Researcher: The target is a desulfoferrodoxin ferrous iron-binding domain-containing protein from Candidatus Falkowbacteria.

Target sequence: MEPQKMKDIFNPNDLEKKHTPVIERLGGDKVLVRVGIIPHVMEEAHYIESIELYCNKALIEKKGLKSGMPAEAEFTVVELKEEDVLMARETCNLHGYWESI

Starting minibinder: GVLEVEPAPPLRVLFFDKRNERYVEIPMPARRVRERDKNGRVRVRIEVNESYLEGLLKQKSPDNRRQILRRLRERMREAEERANQ

Structure prediction before any mutation:
Amino acid sequence: MEPQKMKDIFNPNDLEKKHTPVIERLGGDKVLVRVGIIPHVMEEAHYIESIELYCNKALIEKKGLKSGMPAEAEFTVVELKEEDVLMARETCNLHGYWESI
Amino acid sequence: GVLEVEPAPPLRVLFFDKRNERYVEIPMPARRVRERDKNGRVRVRIEVNESYLEGLLKQKSPDNRRQILRRLRERMREAEERANQ
């Protein structure tokens, strides 16, 4: 399954704004992933099922979400370095699989 | 007028989140715009997407939004200085 990506970061459509994960480094080993720059709904019929964080192409963790939760997840990356490359993916029950910029 | 537009590295914006008592770093997508100014000189400007910026700021407190905007302007100036050396 190939993830969808924002096609042009300087002209994103609403679907892309709601589904492209945003990665924020919180200091130390902590990383927050939010879905997306427009908060995605988290309703029973329409919600983000999971968020995955990768560091240097290796999966750190996949966290499941349920309707009613915020569309975000916090991760710990052991010995996170400034130069480490982070990438996130999320699965929406209606709109599929998406990857961060 | 605009001569060329190309991708730039994301601007890394660091701010202090007072509520959570920690520094937070967010990436801001950016691009370089090579253009001719009113004096005919070629200059490089750093550009961010306003709609994307609005989305990133929307969930931040007013204090955090002010910090992020101030830091972003600093990062843009620095990137422009490097690009025009």
């Amino acid at each position: 399954m190939e993830p969808q990506k924002m096609k042009d970061i300087f002209n994103p459509n609403d679907l892309e704004k709601k589904h492209t994960p945003v990665i924020e480094r919180l200091g130390g080993d902590k990383v927050l992933v939010r879905v997306g720059i427009i908060p995605h709904v988290m309703e029973e019929a329409h919600y983000i099922e999971s968020i995955e964080l990768y560091c240097n192409k290796a999966l750190i963790e996949k966290k499941g979400l349920k309707s009613g939760m915020p569309a975000e997840a916090e991760f710990t990356v052991v010995e996170l370095k400034e130069e480490d490359v982070l990438m996130a993916r999320e699965t929406c029950n209606l709109h599929g699989y998406w990857e961060s910029i | 007028g605009v001569l060329e537009v190309e991708p730039a590295p994301p601007l890394r914006v660091l701010f202090f989140d007072k509520r959570n008592e920690r520094y937070v770093e967010i990436p801001m997508p950016a691009r370089r715009v090579r253009e001719r100014d009113k004096n005919g000189r070629v200059r490089v400007r750093i550009e961010v997407n306003e709609s994307y910026l609005e989305g990133l700021l929307k969930q931040k407190s007013p204090d955090n939004r002010r910090q992020i905007l101030r830091r972003l302007r600093e990062r843009m100036r620095e990137a422009e200085e490097r690009a025009n050396q």

Modeller: Every structure and binding outcome here is predicted, with nothing measured.

Researcher: Is binding gained or reduced with N64V? Binder Asn64, in helix 2, has no steady contact with the target.

Modeller: Reduced, according to the prediction, so the starting design remains the baseline. Valine makes no steady contact either, and the interface doesn't explain the decline.

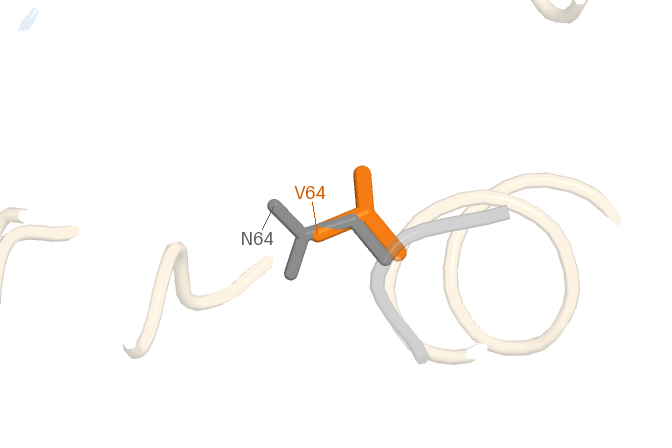
N64V is shown with the old side chain gray and the new one orange; target residues, blue in these close-ups, are too distant to appear here. Dashes in these pictures mark polar contacts in a single prediction; some don't hold up in repeat predictions, and the text doesn't count them.

Researcher: Binder Glu21, in strand 3, also lacks a lasting partner on the target. Is binding lost with E21G?

Modeller: No, it's predicted to be preserved. Glycine doesn't engage the target either, suggesting that this side chain is dispensable. With no clear gain, the baseline keeps glutamate.

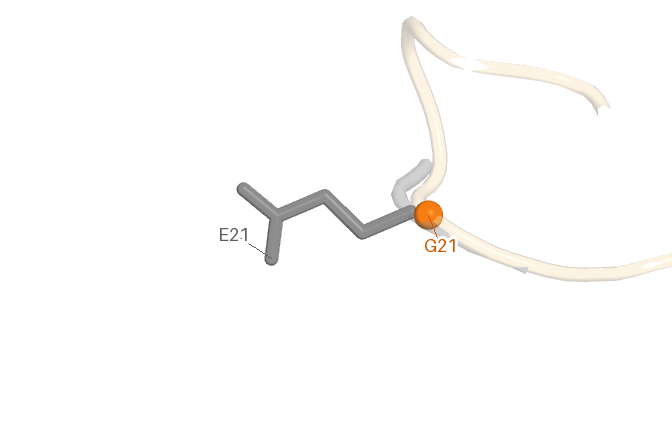
E21G is shown with no target residue near enough to draw.

Researcher: Assess whether the Y23F, P27A and V42E variant is likely to gain or lose affinity. In binder strand 3, Tyr23 grazes target Arg25, Leu26 and Gly27, and Pro27 brushes target Ile23. Binder Val42, in strand 5, has no steady contact.

Modeller: Likely to gain affinity, and all three substitutions enter the baseline. Binder Phe23 keeps the same faint contacts, while Ala27 and Glu42 have no steady ones. Elsewhere, binder Val24 now rests against target Glu24, and binder Asn49 takes over from Pro29 against target Ile9. The binder may settle a little differently, but no single substitution can be credited.

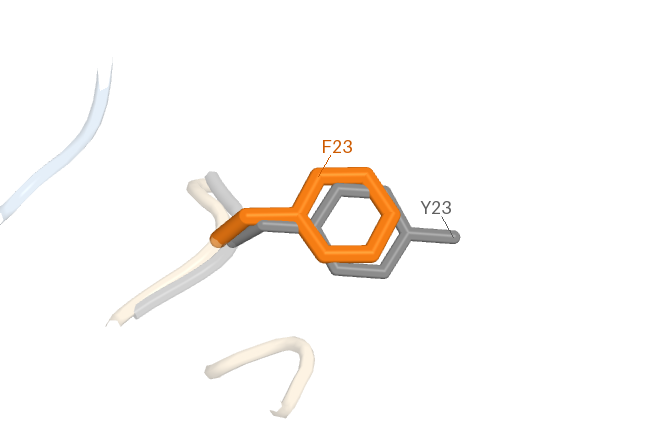
Y23F is shown with no target residue within drawing distance.

Researcher: Determine whether binding rises after N49T and K60L, both in binder loops. Asn49 lies against target Ile9 and Phe10 and hydrogen-bonds to the latter's backbone. Lys60 forms a salt bridge with target Glu24 but sits near the like charge of target Arg34.

Modeller: No, predicted binding falls sharply, and the baseline stands. The variant can't be placed reliably on the target, so there are no new contacts to interpret. Either substitution, or the pair, could be responsible.

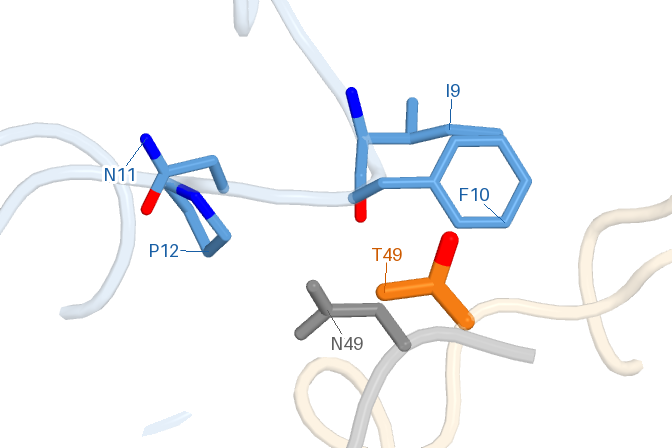
N49T is shown beside target Ile9, Phe10, Asn11 and Pro12.

Researcher: Is binding gained or reduced with F23I, E47W and Y52F? Binder Phe23 skims target Arg25, Leu26 and Gly27, and Glu47, in binder strand 5, just reaches target Phe10. Tyr52, in binder helix 1, nestles against target Met6, Ile37 and Ile101.

Modeller: Greatly reduced in the prediction, so none is kept. Binder Ile23 retains the light contacts, Trp47 finds no steady partner, and Phe52 holds target Ile37 and Ile101 but loses Met6. Binder Asn49 also leaves target Ile9. Poorer hydrophobic packing might contribute, though this variant can't separate the three effects.

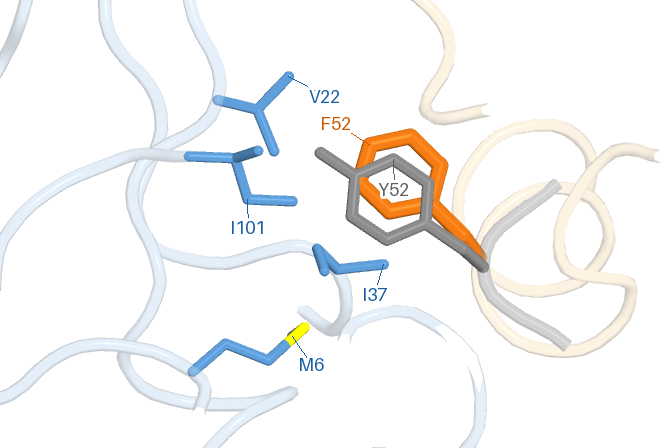
Y52F is shown among target Met6, Val22, Ile37 and Ile101.

Researcher: Is binding lost with Y52F alone? That removes only the hydroxyl from the ring touching target Met6, Ile37 and Ile101.

Modeller: No, modelled binding is about the same, and the baseline keeps tyrosine. The ring trades target Met6 for Val22. Binder Asn49 leaves target Ile9, binder Ser51 loses its hydrogen bond to target Lys17, and binder Glu25 approaches the like charge of target Glu82. These shifts seem to matter little overall, so the preceding drop probably involves F23I, E47W or the combination.

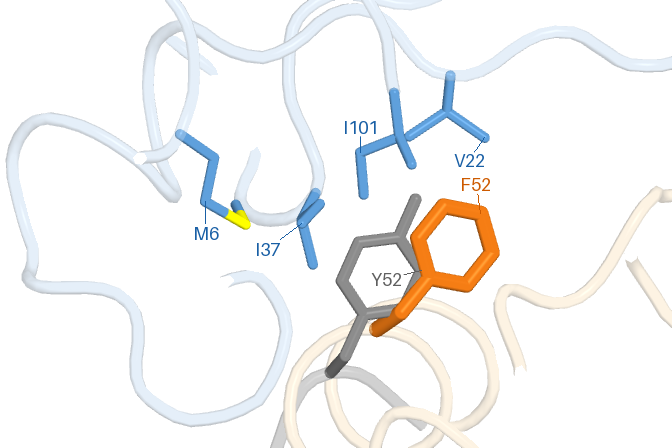
The lone Y52F substitution is shown with target Met6, Val22, Ile37 and Ile101.

Researcher: Is N49D likely to gain or lose affinity? It replaces the binder asparagine that contacts target Ile9 and Phe10 and bonds to the Phe10 backbone.

Modeller: Likely to lose affinity, leaving the baseline as it is. Aspartate still touches target Phe10 but makes no hydrogen bond, and the contact with target Ile9 passes to binder Pro29. Since the two side chains are similar in size, a plausible cost is taking water away from a negative charge beside a hydrophobic patch.

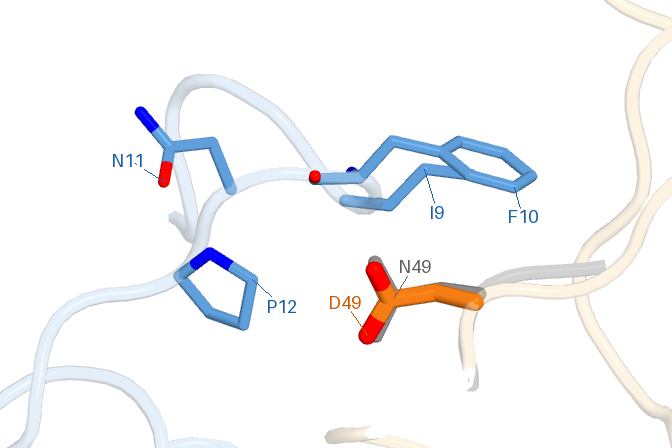
N49D is shown next to target Ile9, Phe10, Asn11 and Pro12.

Researcher: Determine whether binding rises after E25Q, A30I and R31Q. Binder Glu25, in strand 3, lies against target Arg25, and their backbones hydrogen-bond. In binder strand 4, Ala30 brushes target Phe10 and Arg31 leans on it.

Modeller: No, it's predicted to fall steeply, and the variant is dropped. Binder Gln25 and Gln31 preserve the old contacts, and Ile30 lightly touches target Ile9 and Phe10. Binder Ser51 loses its bond to target Lys17, but that also happens harmlessly with Y52F alone. The contacts don't account for so large a loss.

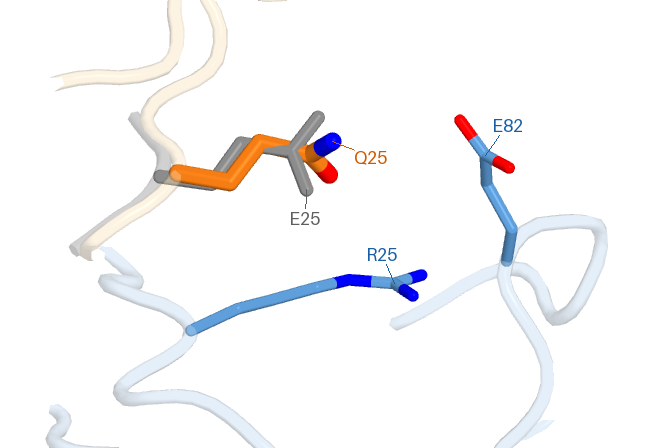
E25Q is shown with target Arg25 and Glu82.

Researcher: Is binding gained or reduced with F23M and R31K? Binder Phe23 only grazes target Arg25 through Gly27, while binder Arg31 rests on target Phe10.

Modeller: Reduced, as computed, so the baseline holds. Binder Met23 adds a backbone hydrogen bond with target Gly27, Lys31 still meets target Phe10, and binder Pro29 regains target Ile9. Arginine's flat guanidinium may suit the aromatic ring better than lysine does, but the methionine could equally be at fault.

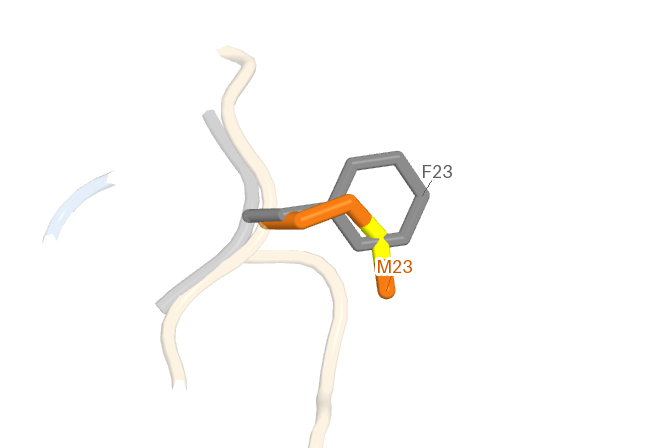
F23M is shown without target residues, none being close enough to draw.

Researcher: Is binding lost with R22Y, N49R and Q59N? Binder Arg22, in strand 3, contacts target Leu26 and forms a salt bridge with target Glu74. Binder Asn49 sits at target Ile9 and Phe10. Gln59, in binder helix 1, touches target Pro39 and hydrogen-bonds to target Arg34 and the Ile37 backbone.

Modeller: Yes, predicted binding declines severely, and nothing carries forward. No dependable bound arrangement emerges. Removing a salt bridge, crowding the loop and shortening a hydrogen-bonding side chain are all possible causes.

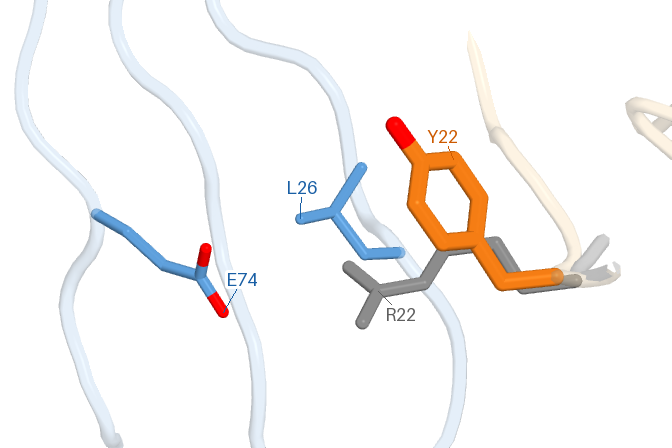
R22Y is shown near target Leu26 and Glu74, with the variant laid onto the earlier design's pose.

Researcher: Assess whether N49A with K60A is likely to gain or lose affinity. Binder Asn49 has its packing on target Ile9 and Phe10 and its backbone bond, and binder Lys60 pairs with target Glu24 near target Arg34.

Modeller: Likely to gain affinity, and both alanines join the baseline. Binder Ala49 still touches target Phe10, Ala60 has no steady contact, and Ser51 loses its bond to target Lys17. Exposed polar interactions can be worth little because water competes for them. Relieving repulsion from target Arg34, or fitting a small nonpolar group beside target Phe10, may outweigh their loss. The poor threonine and leucine pairing suggests that small size matters too.

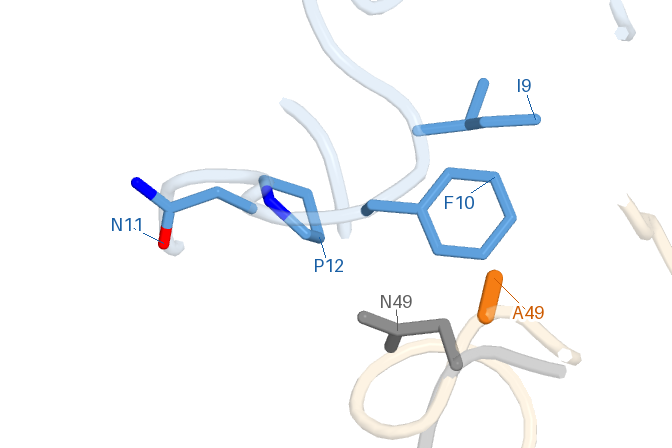
N49A is shown against target Ile9, Phe10, Asn11 and Pro12.

Researcher: Does binding rise after A49N and A60R? Binder Ala49 touches only target Phe10, and Ala60 has no regular partner.

Modeller: No, it's expected to fall, so the alanines stay. Binder Asn49 recovers target Ile9 and the bond to the Phe10 backbone. Binder Arg60 bridges to target Glu24 but brings positive charge back near target Arg34. This fits the idea that these polar groups, taken together, cost more than they return.

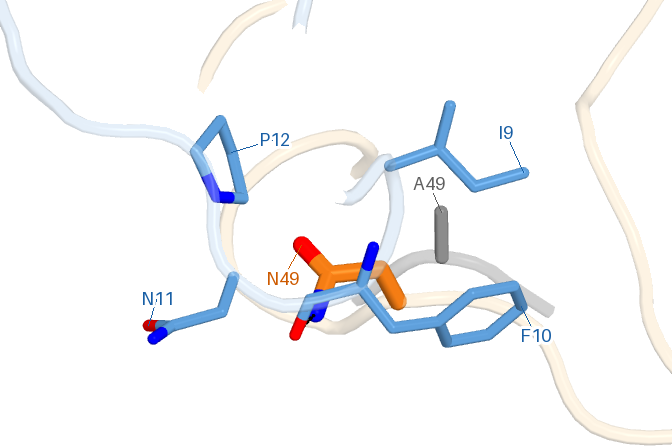
A49N is shown alongside target Ile9, Phe10, Asn11 and Pro12.

Researcher: Is binding gained or reduced with R22T, E25L and I26K, all in binder strand 3? Arg22 lies on target Leu26, Glu25 pairs backbones with target Arg25, and Ile26 skims target Ile23 and Glu24.

Modeller: Reduced by a wide margin in the prediction, and the baseline is unchanged. Binder Thr22 scarcely reaches target Leu26, while Leu25 keeps the backbone bond. Binder Lys26 packs and forms a salt bridge with target Glu24, again near target Arg34. Binder Arg12 moves away from target Arg25 and loses its bond to the target Glu82 backbone, and binder Gln59 leaves target Pro39. Loosening at several sites may outweigh the new salt bridge.

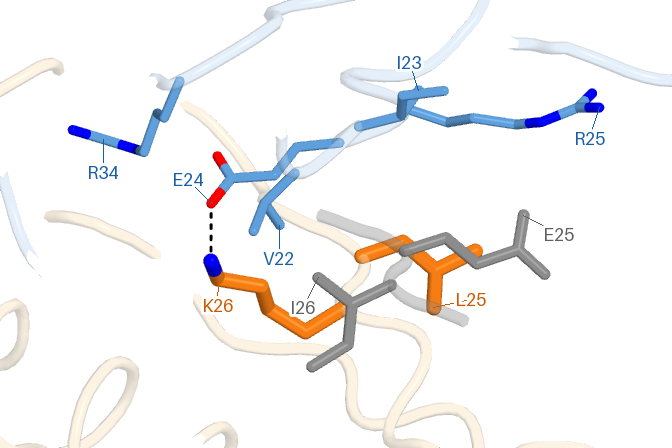
E25L and I26K are shown with target Val22, Ile23, Glu24, Arg25 and Arg34.

Researcher: Is binding lost with Y52F on the present baseline? Binder Tyr52 now contacts target Ile37 and Ile101.

Modeller: No, a gain is predicted, and phenylalanine enters the baseline. The ring keeps those partners and adds target Met6 and Ile9, so it probably fits this hydrophobic patch better without the hydroxyl. The same substitution is neutral without Ala49 and Ala60 in the binder, which suggests that the benefit depends on one or both alanines.

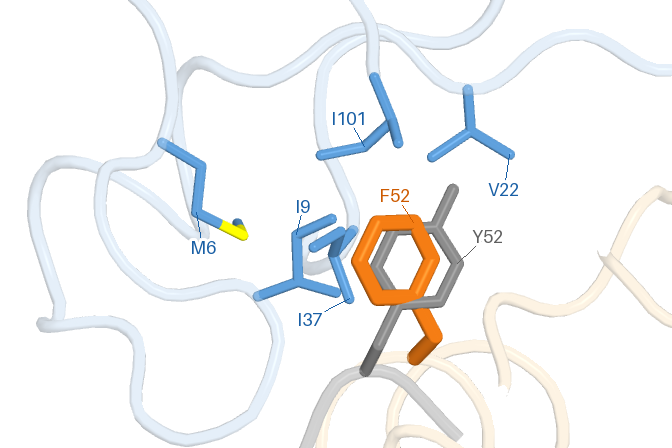
Y52F is shown amid target Met6, Ile9, Val22, Ile37 and Ile101.

Researcher: Is the R22F and I26L variant likely to gain or lose affinity? Binder Arg22 contacts target Leu26 and pairs with target Glu74, and binder Ile26 sits against target Glu24.

Modeller: Likely to lose affinity, so neither is adopted. Binder Phe22 retains target Leu26 but cannot form the salt bridge. The binder's new Leu26 merely brushes target Ile23, and its Arg12 loses the bond to the target Glu82 backbone. Lost charge pairing and looser strand packing could both contribute.

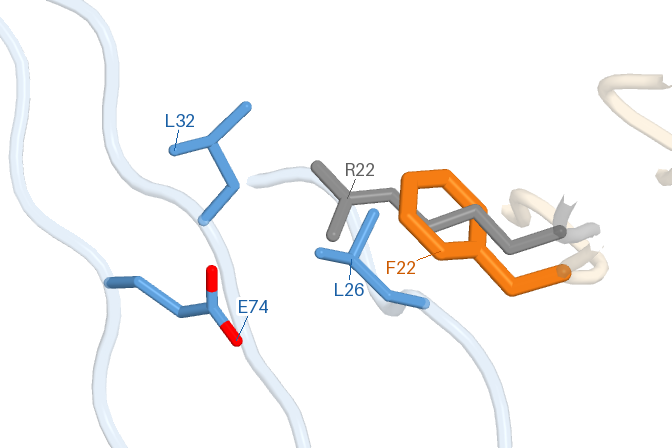
R22F is shown beside target Leu26, Leu32 and Glu74.

Researcher: Determine whether binding rises after R31Y, F52R and Q59K. Binder Arg31 rests on target Phe10, and Phe52 on target Met6, Ile9, Ile37 and Ile101. Binder Gln59 touches target Pro39 and bonds to the target Ile37 backbone.

Modeller: No, predicted binding falls drastically, and the baseline stays. The variant has no trustworthy placement on the target. Putting charged arginine into the hydrophobic patch is a plausible cause, although its effect isn't isolated.

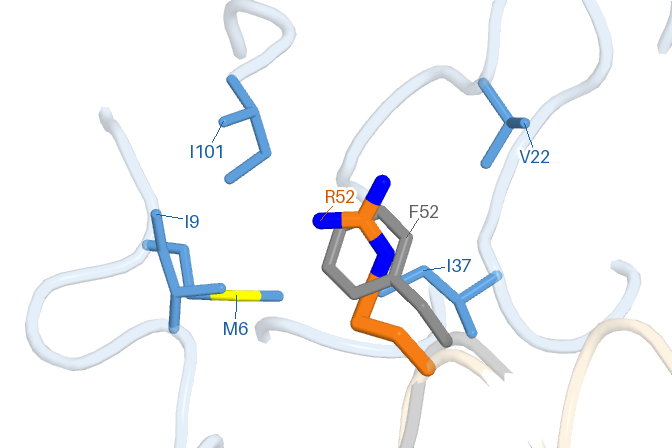
F52R is shown with target Met6, Ile9, Val22, Ile37 and Ile101, the variant overlaid on the earlier design's pose.

Researcher: Which design is best overall?

Modeller: The one carrying Y23F, P27A, V42E, N49A, Y52F and K60A. It's predicted to bind far better than the start, with a confidently modelled interface.

Final sequence: GVLEVEPAPPLRVLFFDKRNERFVEIAMPARRVRERDKNGRERVRIEVAESFLEGLLKQASPDNRRQILRRLRERMREAEERANQ

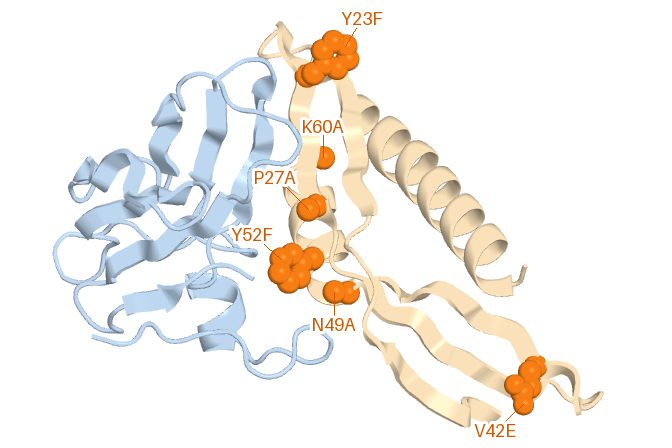
The final complex is shown with the target pale blue, the binder pale orange and side chains that differ from the start as orange spheres.

Researcher: What does this target want from a binder?

Modeller: The predictions favor a nonpolar ring at binder position 52, against target Met6, Ile9, Ile37 and Ile101, together with alanines at binder positions 49 and 60. Binder Ala49 and Arg31 cover target Phe10, and Gln59 supplies an amide that reaches the target Ile37 backbone. Along binder strand 3, Glu25 pairs backbones with target Arg25, hydrophobic Val24 and Ile26 lie against target Glu24, and the long, positive Arg22 spans target Leu26 and Glu74.

They disfavor aspartate at binder position 49. Less certainly, because those substitutions come in groups, they also disfavor charge at binder position 52, replacing binder Arg22 or Arg31, and salt bridges to target Glu24 that put positive charge beside target Arg34.